Mutating an antibody Fv against a DUF2493 protein

The target is a DUF2493 domain-containing protein from Pseudomonadota: MTRVLVTGGRGYGELNADAPLARRGEMRIRVYREVGALRATLDALHAEAPIACIIQGSAPGADRHARDWSAMRGVELLDYPADWHRHGRAAGPLRNARMIAEGQPDLVLAFPGGRGTADCVRKAEAAGIRVVRIGGE

The starting binder is an antibody Fv: VH: EVKLDETGGGLVQPGRPMKLSCVASGFSFLWRVINWVRQSPEKGLEWVAQIGLAFNGGETYYSDSVKGRFTISRDDSKSSVYLQMNNLRAEDMGIYYCTSVLVFTFYWGQGTLVTVSA VL: DVVMTQTPLSLPVSLGDQASISCRSSQSLLGSAAARRLHWYLQKPGQSPKLLIYKASDRASGVPDRFSGSGSGTDFTLKISRVEAEDLGVYFCSQDGLHSMTFGGGTKLEIK

Predicted starting complex, target first:
């Protein structure tokens, strides 16, 4: 049974509610594709190496879709929300460190994202945890 | 039904090249990191080379003892991994295994013997 | 570079004995991360290595419960509570790096 950390952008698989109406069609296509890719990736991994738990940071985007997947498949969820009130700008990086130290992932799935995703990937690799980069460069 | 089959071993003179192949069947090659590991009576099990996931660009890594002489490569369309060994030395002699790793699912082939003798 | 030191190199036993094999890393890896990277294999004559224990203590599928693993940090132990004839062979520990593997020198479990 494999402990899997999912990281990725806060916009991954999310509609931007502030976007102009003219762009909502293409956003829906993107969202459908991204959610489909995340679910297919987790399903394929689960078939090869049964997932014991999903570790994620309680954010929108990749985190939310990983939470939804865990619920659909009956897989345990470990939830690591950042405490922005207490730690400010350090909350994300501190939460990422806790996911590694406390969650003890065996594998990280990194979906396209920004600086927070890159920080999580860097910490995972520094801890000797393999990262699979999905759809990245 | 999972299988890894190494081929290409045999007798080779020092300084000459040899190419090993490893063909996988019965599992998804996409999720797997592949290693070559060799075994000799003198040194036991010794890691040789690794090729990473195609997802991550297929990065390659080598032990210091083979760096610059050996090249690992993969062809995912053929479910195959190769080890090109150049300028072979007596210390390269042994049984070469390919291994396939997805987290805690480890597969090993049966090995192919490489004999380096003048 | 990590060096894995196994002791003993040879372990003669009688059937039914308890056996204990030690594996020690030259470098301390951080806590539970070290244990998650440490595995034990059994190699019988003429065969490739087969996984016994992963993550220092978890038995691979089909491995009898007379095999147990423990340890953390730099020190790891494999125990066999009652040795059977099918348990004879060479035992290896390994520690997986992100991009490499490191093996212990092996322990031959053999009949007195």
């Amino acid at each position: 049974m494999t402990r899997v950390l999912v990281t990725g952008g806060r916009g991954y698989g999310e509609l931007n509610a502030d976007a102009p109406l003219a762009r909502r069609g293409e956003m829906r296509i993107r969202v459908y594709r991204e959610v489909g890719a995340l679910r297919a990736t987790l399903d394929a991994l689960h078939a090869e190496a049964p997932i014991a738990c999903i570790i994620q940071g309680s954010a929108p985007g990749a985190d939310r879709h990983a939470r939804d997947w865990s619920a659909m498949r009956g897989v345990e969820l470990l939830d690591y929300p950042a405490d922005w009130h207490r730690h400010g700008r350090a909350a994300g990086p501190l939460r990422n460190a806790r996911m590694i130290a406390e969650g003890q992932p065996d594998l990280v799935l990194a979906f396209p994202g920004g600086r927070g995703t890159a920080d999580c990937v860097r910490k995972a690799e520094a801890a000797g945890i393999r990262v699979v980069r999905i759809g990245g460069e | 039904e999972v299988k890894l089959d190494e081929t290409g071993g045999g007798l080779v003179q020092p300084g000459r090249p040899m190419k090993l192949s490893c063909v996988a069947s019965g599992f998804s090659f996409l999720w797997r990191v592949i290693n070559w590991v060799r075994q000799s009576p003198e040194k036991g099990l010794e890691w040789v080379a690794q090729i990473g996931l195609a997802f991550n660009g297929g990065e390659t890594y080598y032990s210091d003892s083979v760096k610059g002489r050996f090249t690992i490569s993969r062809d995912d369309s053929k479910s195959s991994v190769y080890l090109q060994m150049n300028n072979l030395r007596a210390e390269d002699m042994g049984i070469y295994y390919c291994t396939s790793v997805l987290v805690f699912t480890f597969y090993w082939g049966q090995g192919t013997l490489v004999t380096v003798s003048a | 570079d990590v060096v894995m030191t196994q002791t003993p190199l040879s372990l003669p036993v009688s059937l039914g004995d308890q056996a204990s094999i030690s594996c020690r890393s030259s470098q301390s890896l951080l806590g539970s991360a070290a244990a998650r990277r440490l595995h034990w294999y059994l190699q019988k004559p003429g065969q490739s290595p087969k996984l016994l224990i992963y993550k220092a203590s978890d038995r691979a599928s089909g491995v009898p419960d007379r095999f147990s693993g423990s340890g953390s940090g730099t020190d790891f132990t494999l125990k066999i509570s009652r040795v059977e004839a099918e348990d004879l062979g060479v035992y290896f520990c390994s520690q997986d790096g992100l991009h490499s593997m490191t093996f212990g020198g092996g322990t031959k479990l053999e009949i007195k």

Binder residues carry H: or L: for the heavy or light chain and are numbered sequentially along each; target residues have no prefix. All structures and outcomes here come from computation rather than measurement.

The site spans a helix bearing Thr41, Leu45 and Glu48 and neighbouring strands bearing Leu107, Leu109 and Val132, with Asp106 and Arg130 in adjoining loops. At the start, H:Trp31 lies across the hydrophobic surface between helix and strands, and H:Arg32 pairs with Glu48. CDR-H2 follows the strand from Val131 to Ile134, while CDR-H3 reaches from the helix to Asp106. Each design is made from the best one so far, the template, and compared with it.

With H:Asn56→Leu/H:Phe104→Met, the predicted binding outlook is strongly negative. In the template, H:Asn56 hydrogen-bonds to the backbone of Val131 and Arg133, and H:Phe104 rests against Asp106. The mutant cannot be placed reliably, so its contacts are unknown. A leucine side chain cannot make those hydrogen bonds, a plausible cause, though losing the phenyl ring may also count.

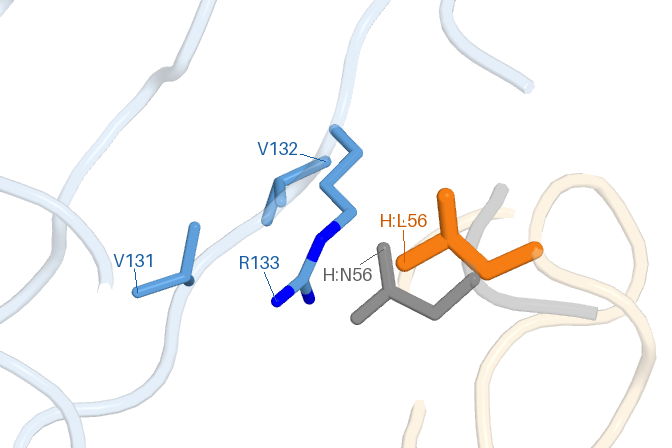
H:Asn56→Leu, laid onto the earlier pose, with the old side chain gray, the new one orange and target Val131, Val132 and Arg133 blue. The close-ups each come from a single predicted structure, whose polar contacts are dashed; the discussion ignores those that don't recur across predictions.

After H:Phe55→Trp/L:Arg37→Pro, the binder is predicted to hold the target far more loosely than the template does. H:Phe55 covers Val132 and Ile134, whereas the bulkier tryptophan keeps only Ile134. Proline gives up the hydrogen bond from L:Arg37 to the Gly128 backbone and may distort CDR-L1. H:Trp31 also loses Leu109 and L:Leu98 loses Arg130, suggesting a disturbance across the interface.

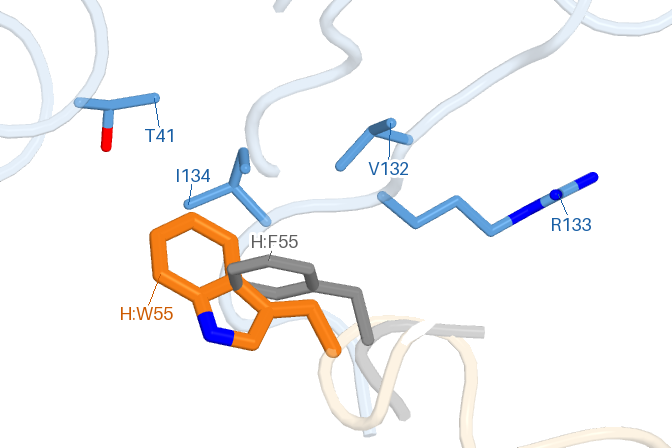
H:Phe55→Trp beside target Thr41, Val132, Arg133 and Ile134.

H:Ser28→Asn/L:Ala35→Lys is computed to be a better binder and becomes the template. H:Asn28 lies against Glu48 and makes a backbone hydrogen bond to it, just as serine does, and neither L:Ala35 nor L:Lys35 engages the target consistently. The contacts do not explain the gain.

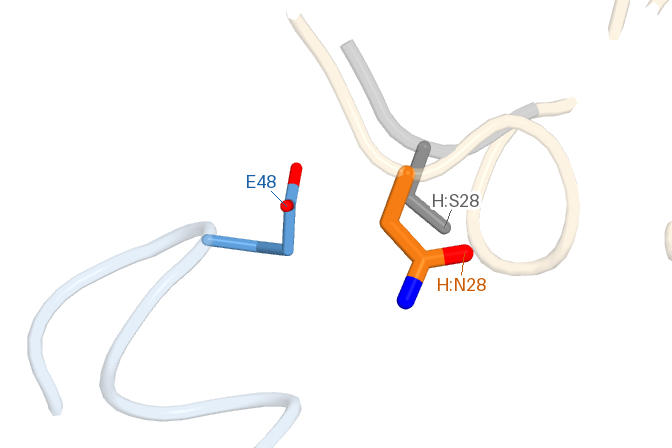
H:Ser28→Asn beside target Glu48.

Once H:Gln50→Gly/L:Leu98→Phe is introduced, the modelled interaction weakens sharply. H:Gln50 only grazes Arg130, but L:Leu98 fits against Gly128 and Arg130 and makes a backbone hydrogen bond to the latter. No dependable pose emerges for the mutant. The ring may be too large for this loop, or glycine may loosen the base of CDR-H2.

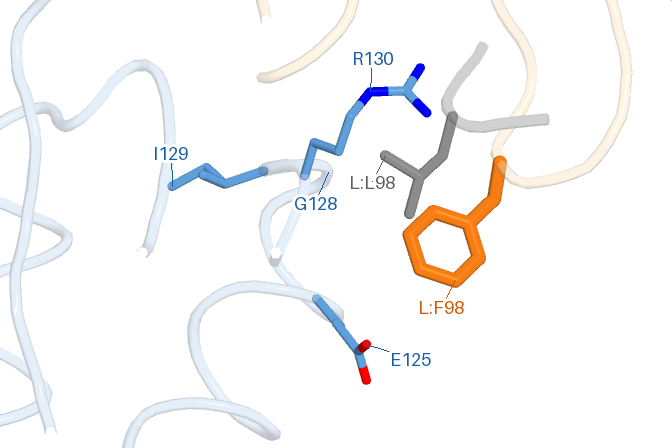
L:Leu98→Phe with target Glu125, Gly128, Ile129 and Arg130.

Consider H:Phe27→Tyr/H:Leu53→Phe. It leaves predicted binding about the same, and the template stays. H:Tyr27 remains at the fringe of Glu48, like the phenylalanine it replaces. H:Phe53 keeps leucine's contact with Val132 and also reaches Arg130, so there seems to be room for a ring here, without evident benefit.

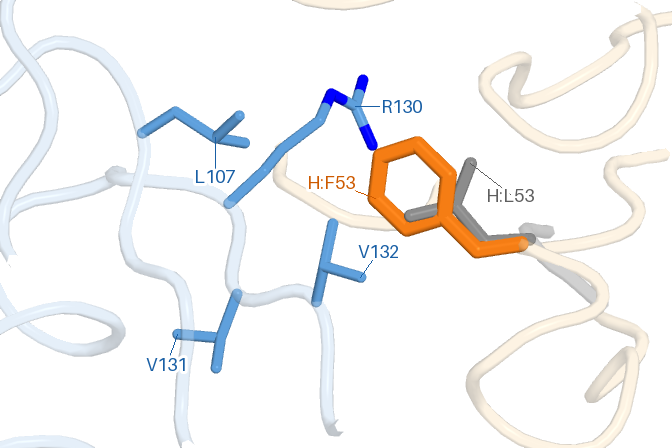
H:Leu53→Phe with target Leu107, Arg130, Val131 and Val132.

For H:Arg32→Tyr/H:Gly52→Asp, the computed outlook is positive, and both mutations are carried forward. The salt bridge from H:Arg32 to Glu48 gives way to a tyrosine that both hydrogen-bonds to the glutamate and lies against it. Covering that side chain while keeping a polar partner for it may be worth more than a charge pair. H:Asp52, like the glycine, has no stable target contact, but an indirect contribution cannot be excluded. The gain comes despite L:Leu98 losing its packing against Arg130.

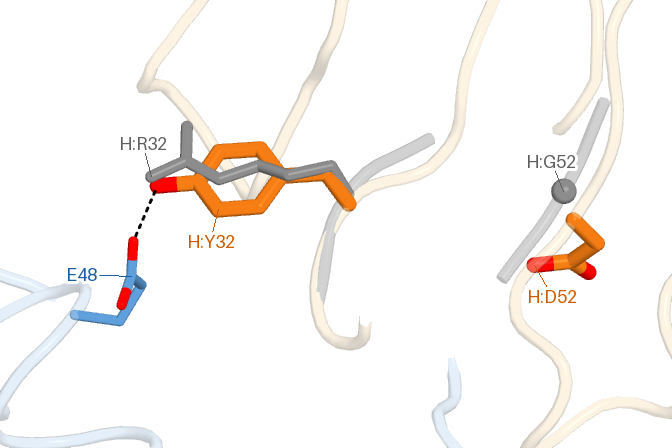
H:Arg32→Tyr/H:Gly52→Asp with target Glu48.

After H:Val33→Gly/H:Leu102→Val, the expected grip on the target is much looser. Glycine removes the contact between H:Val33 and Arg130. H:Leu102 nestles against Leu45, Glu48 and Ala49, whereas the shorter valine merely brushes Leu45, Leu107 and Arg130. Nearby, H:Val103 trades Thr2 for Asp106. Both mutations remove hydrophobic surface, and either could account for the loss.

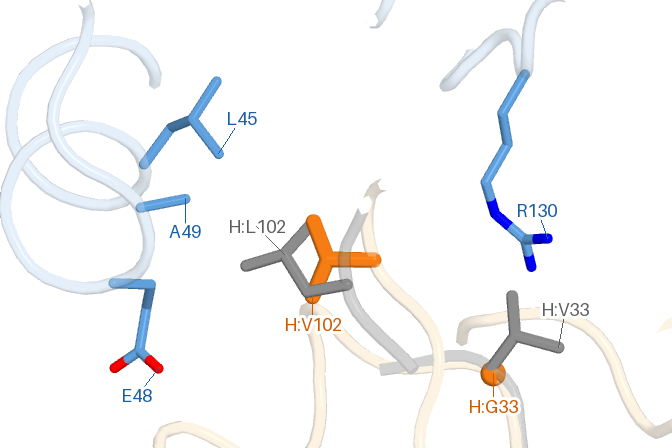
H:Val33→Gly/H:Leu102→Val with target Leu45, Glu48, Ala49 and Arg130.

H:Tyr32→Asn/H:Val103→Pro is predicted to be a far worse binder. Asparagine scarcely reaches Glu48 and loses tyrosine's hydrogen bond. H:Val103 sits on Thr2 and Leu107, but proline lies on Leu45 and Ala49, while H:Leu102 shifts from Leu45 to Leu107. H:Trp31 also loses Ala44 and Leu45. CDR-H3 appears to rearrange at the expense of the existing helix contacts.

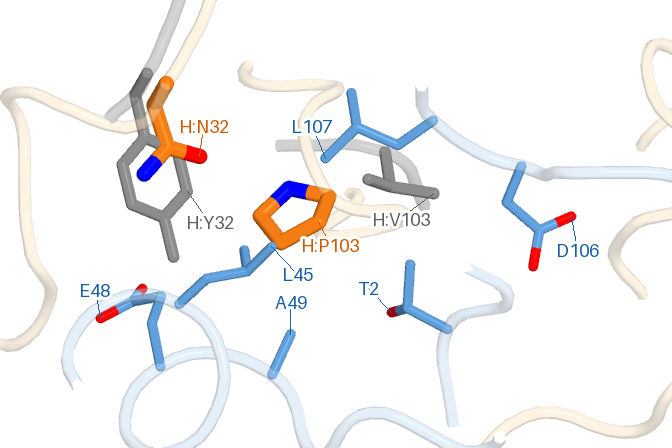
H:Tyr32→Asn/H:Val103→Pro with target Thr2, Leu45, Glu48, Ala49 and Leu107.

Once H:Tyr32→Arg/H:Leu102→Trp is introduced, the computed interaction weakens greatly. Arginine restores the salt bridge to Glu48 in place of tyrosine's hydrogen bond and packing. Tryptophan abandons leucine's spot on the helix for Leu107 and Arg130, as though too large to fit. Among the wider shifts, H:Trp31 loses Leu109, a salt bridge from L:Lys55 to Asp106 breaks, and L:Arg36 comes close to the like charge of Arg3.

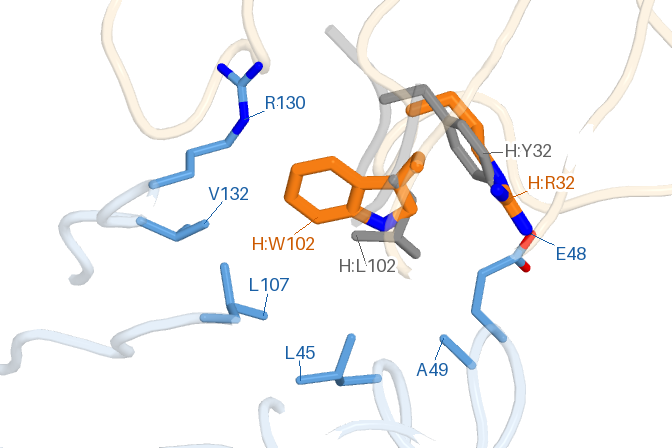
H:Tyr32→Arg/H:Leu102→Trp with target Leu45, Glu48, Ala49, Leu107 and Arg130.

Take H:Tyr32→Lys/H:Leu53→Ile. It hurts predicted binding. Lysine also replaces tyrosine's contacts with a salt bridge to Glu48, again suggesting that charge alone is not the best match there. Isoleucine branches closer to the backbone than leucine and retains little of the Val132 contact, so it may share the blame. L:Leu98 regains its packing against Arg130, but that does not compensate.

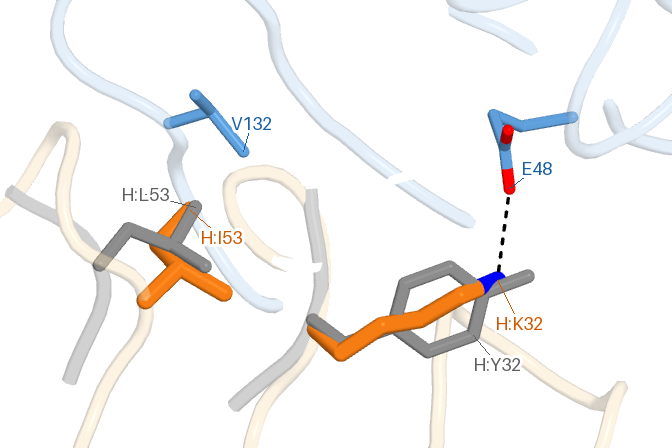
H:Tyr32→Lys/H:Leu53→Ile with target Glu48 and Val132.

With H:Val101→Thr/L:Ser32→Gly, the predicted outlook is neutral, and the template is kept. Neither H:Val101 nor the similarly shaped threonine has a lasting contact with the target, and glycine removes only a glancing approach of L:Ser32 to Gln104. H:Val103 picks up Asp106, to no apparent net effect.

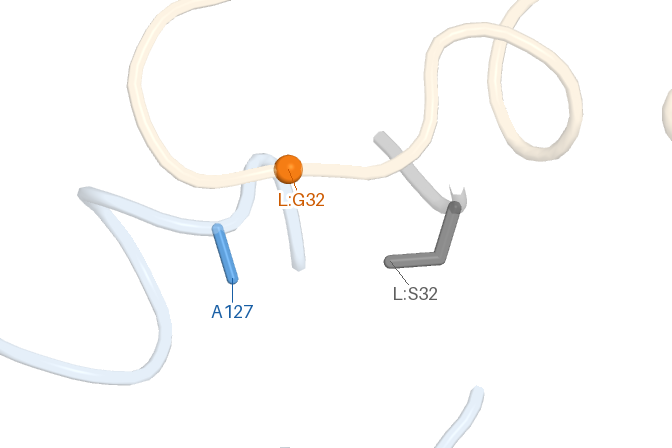
L:Ser32→Gly near target Ala127, with the old binder laid onto the new pose.

After H:Thr105→Lys/L:Arg37→Gln, the binder is expected to hold the target more tightly, and this design becomes the template. Threonine has no consistent contact, but the longer lysine lies against Glu48 and Ala49. Its charge may suit this acidic spot, although no salt bridge is seen. L:Arg37 by now only skims Ala127 and Gly128, and glutamine stays marginal at Gly128. H:Val103 also gains packing against Asp106, and L:Leu98 against Arg130. Lysine offers the more visible explanation, but the two mutations are not tested apart.

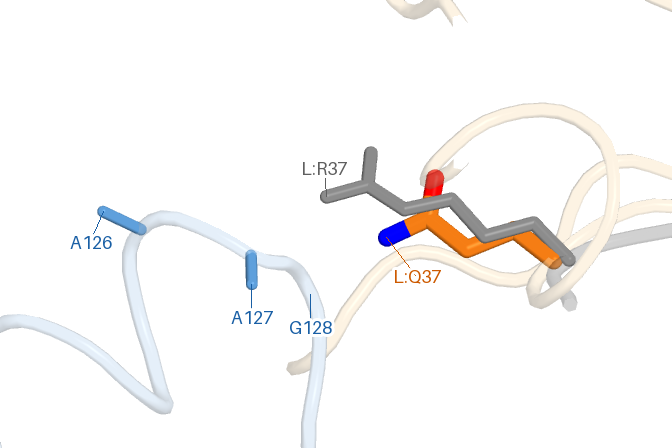
L:Arg37→Gln beside target Ala126, Ala127 and Gly128.

L:Arg36→Tyr/L:Gly97→Leu is modelled as a much poorer binder. L:Arg36 hydrogen-bonds to Gln104 and the Ala127 backbone while lying along Ile129, work suited to a long side chain tipped with donors. Tyrosine keeps none of this, and L:Leu97 loses glycine's slight touch on Arg130. New contacts appear, including a salt bridge from H:Asp52 to Arg130, but H:Val33 leaves Arg130, L:Leu98 leaves Glu125, and the bridge from L:Lys55 to Asp106 breaks.

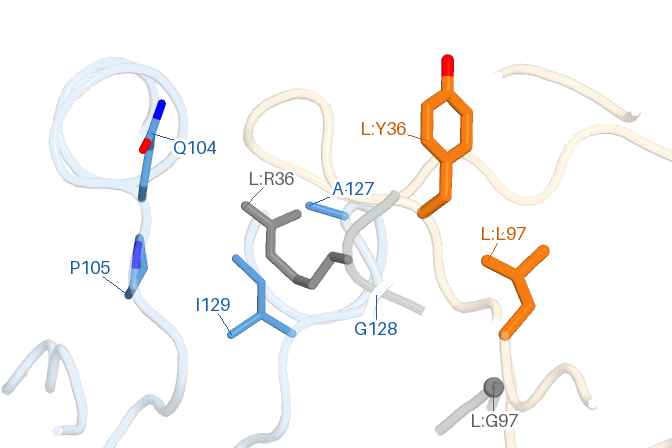
L:Arg36→Tyr/L:Gly97→Leu with target Gln104, Ala127, Gly128 and Ile129.

Once H:Lys105→Glu/L:His99→Gln is introduced, the predicted interaction weakens. Glutamate loses lysine's contacts with Glu48 and Ala49, plausibly because the two carboxylates repel. Glutamine gives up only a faint contact between L:His99 and Arg130. This fits a useful role for H:Lys105 without isolating it.

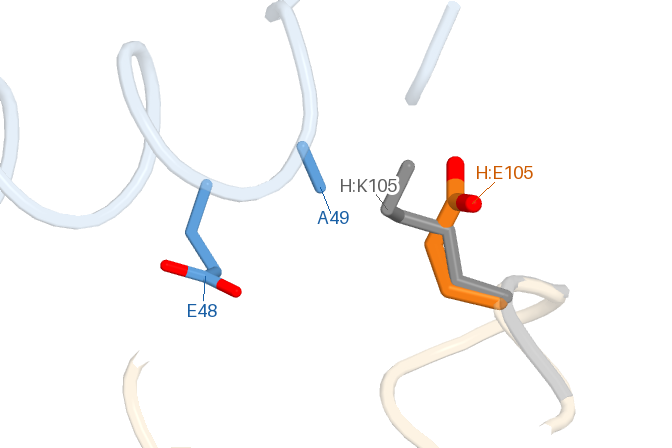
H:Lys105→Glu beside target Glu48 and Ala49.

Consider H:Leu102→Gly/L:Arg36→Met. It badly hurts computed binding. Glycine vacates Leu45, Glu48 and Ala49, and H:Phe104 moves from Asp106 to Leu45, Ala49 and Leu107, apparently filling the gap. Meanwhile H:Val103 loses Thr2 and H:Lys105 loses Ala49. Methionine rests on Asp106 and cannot donate arginine's hydrogen bonds to Gln104 and Ala127. Both mutations probably contribute.

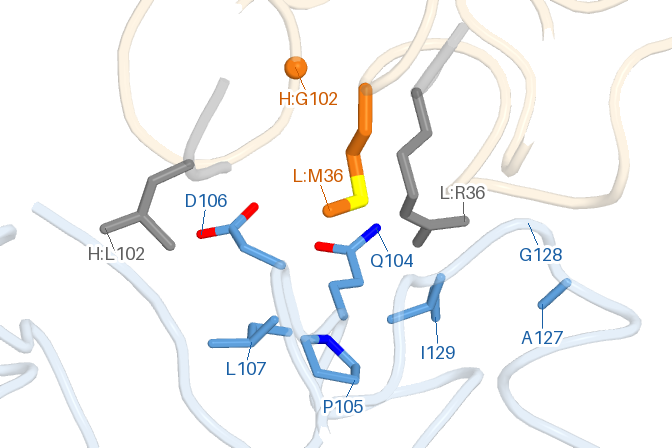
H:Leu102→Gly/L:Arg36→Met with target Gln104, Asp106, Leu107, Ala127 and Ile129.

The best design overall carries H:Ser28→Asn/H:Arg32→Tyr/H:Gly52→Asp/H:Thr105→Lys/L:Ala35→Lys/L:Arg37→Gln. It is predicted to bind far better than the start, and its interface is modelled with confidence.

Its sequence is: VH: EVKLDETGGGLVQPGRPMKLSCVASGFNFLWYVINWVRQSPEKGLEWVAQIDLAFNGGETYYSDSVKGRFTISRDDSKSSVYLQMNNLRAEDMGIYYCTSVLVFKFYWGQGTLVTVSA VL: DVVMTQTPLSLPVSLGDQASISCRSSQSLLGSAAKRQLHWYLQKPGQSPKLLIYKASDRASGVPDRFSGSGSGTDFTLKISRVEAEDLGVYFCSQDGLHSMTFGGGTKLEIK

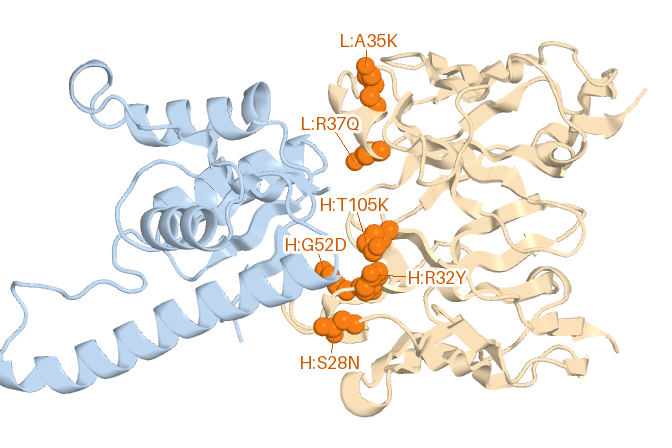
The final complex, with the target pale blue, the binder pale orange and side chains that differ from the start as orange spheres.

Because the mutations come in pairs, the preferences of single positions remain inferences. The predictions favor a closely fitted hydrophobic centre: H:Trp31 between helix and strands, H:Leu102 against Leu45, Glu48 and Ala49, and H:Val103 on Thr2 and Leu107. Around Glu48, they favor side chains that lie against it, with H:Tyr32 adding a hydrogen bond and H:Lys105 a positive charge. Along the Val131 to Ile134 strand, they favor the hydrophobic H:Leu53 and H:Phe55, with phenylalanine also tolerated at the former, and the amide of H:Asn56 to meet the backbone. The target's loops are best served by the donors of L:Arg36, the charge of L:Lys55 opposite Asp106, and the moderate aliphatic bulk of H:Val33 and L:Leu98 at Arg130.

The predictions disfavor designs that shrink or enlarge H:Leu102, enlarge H:Phe55 or L:Leu98, or put proline in place of H:Val103 or L:Arg37. They also argue against removing the hydrogen bonds of H:Asn56 or L:Arg36, exchanging H:Tyr32 for a short or basic residue, and placing an acid beside Glu48.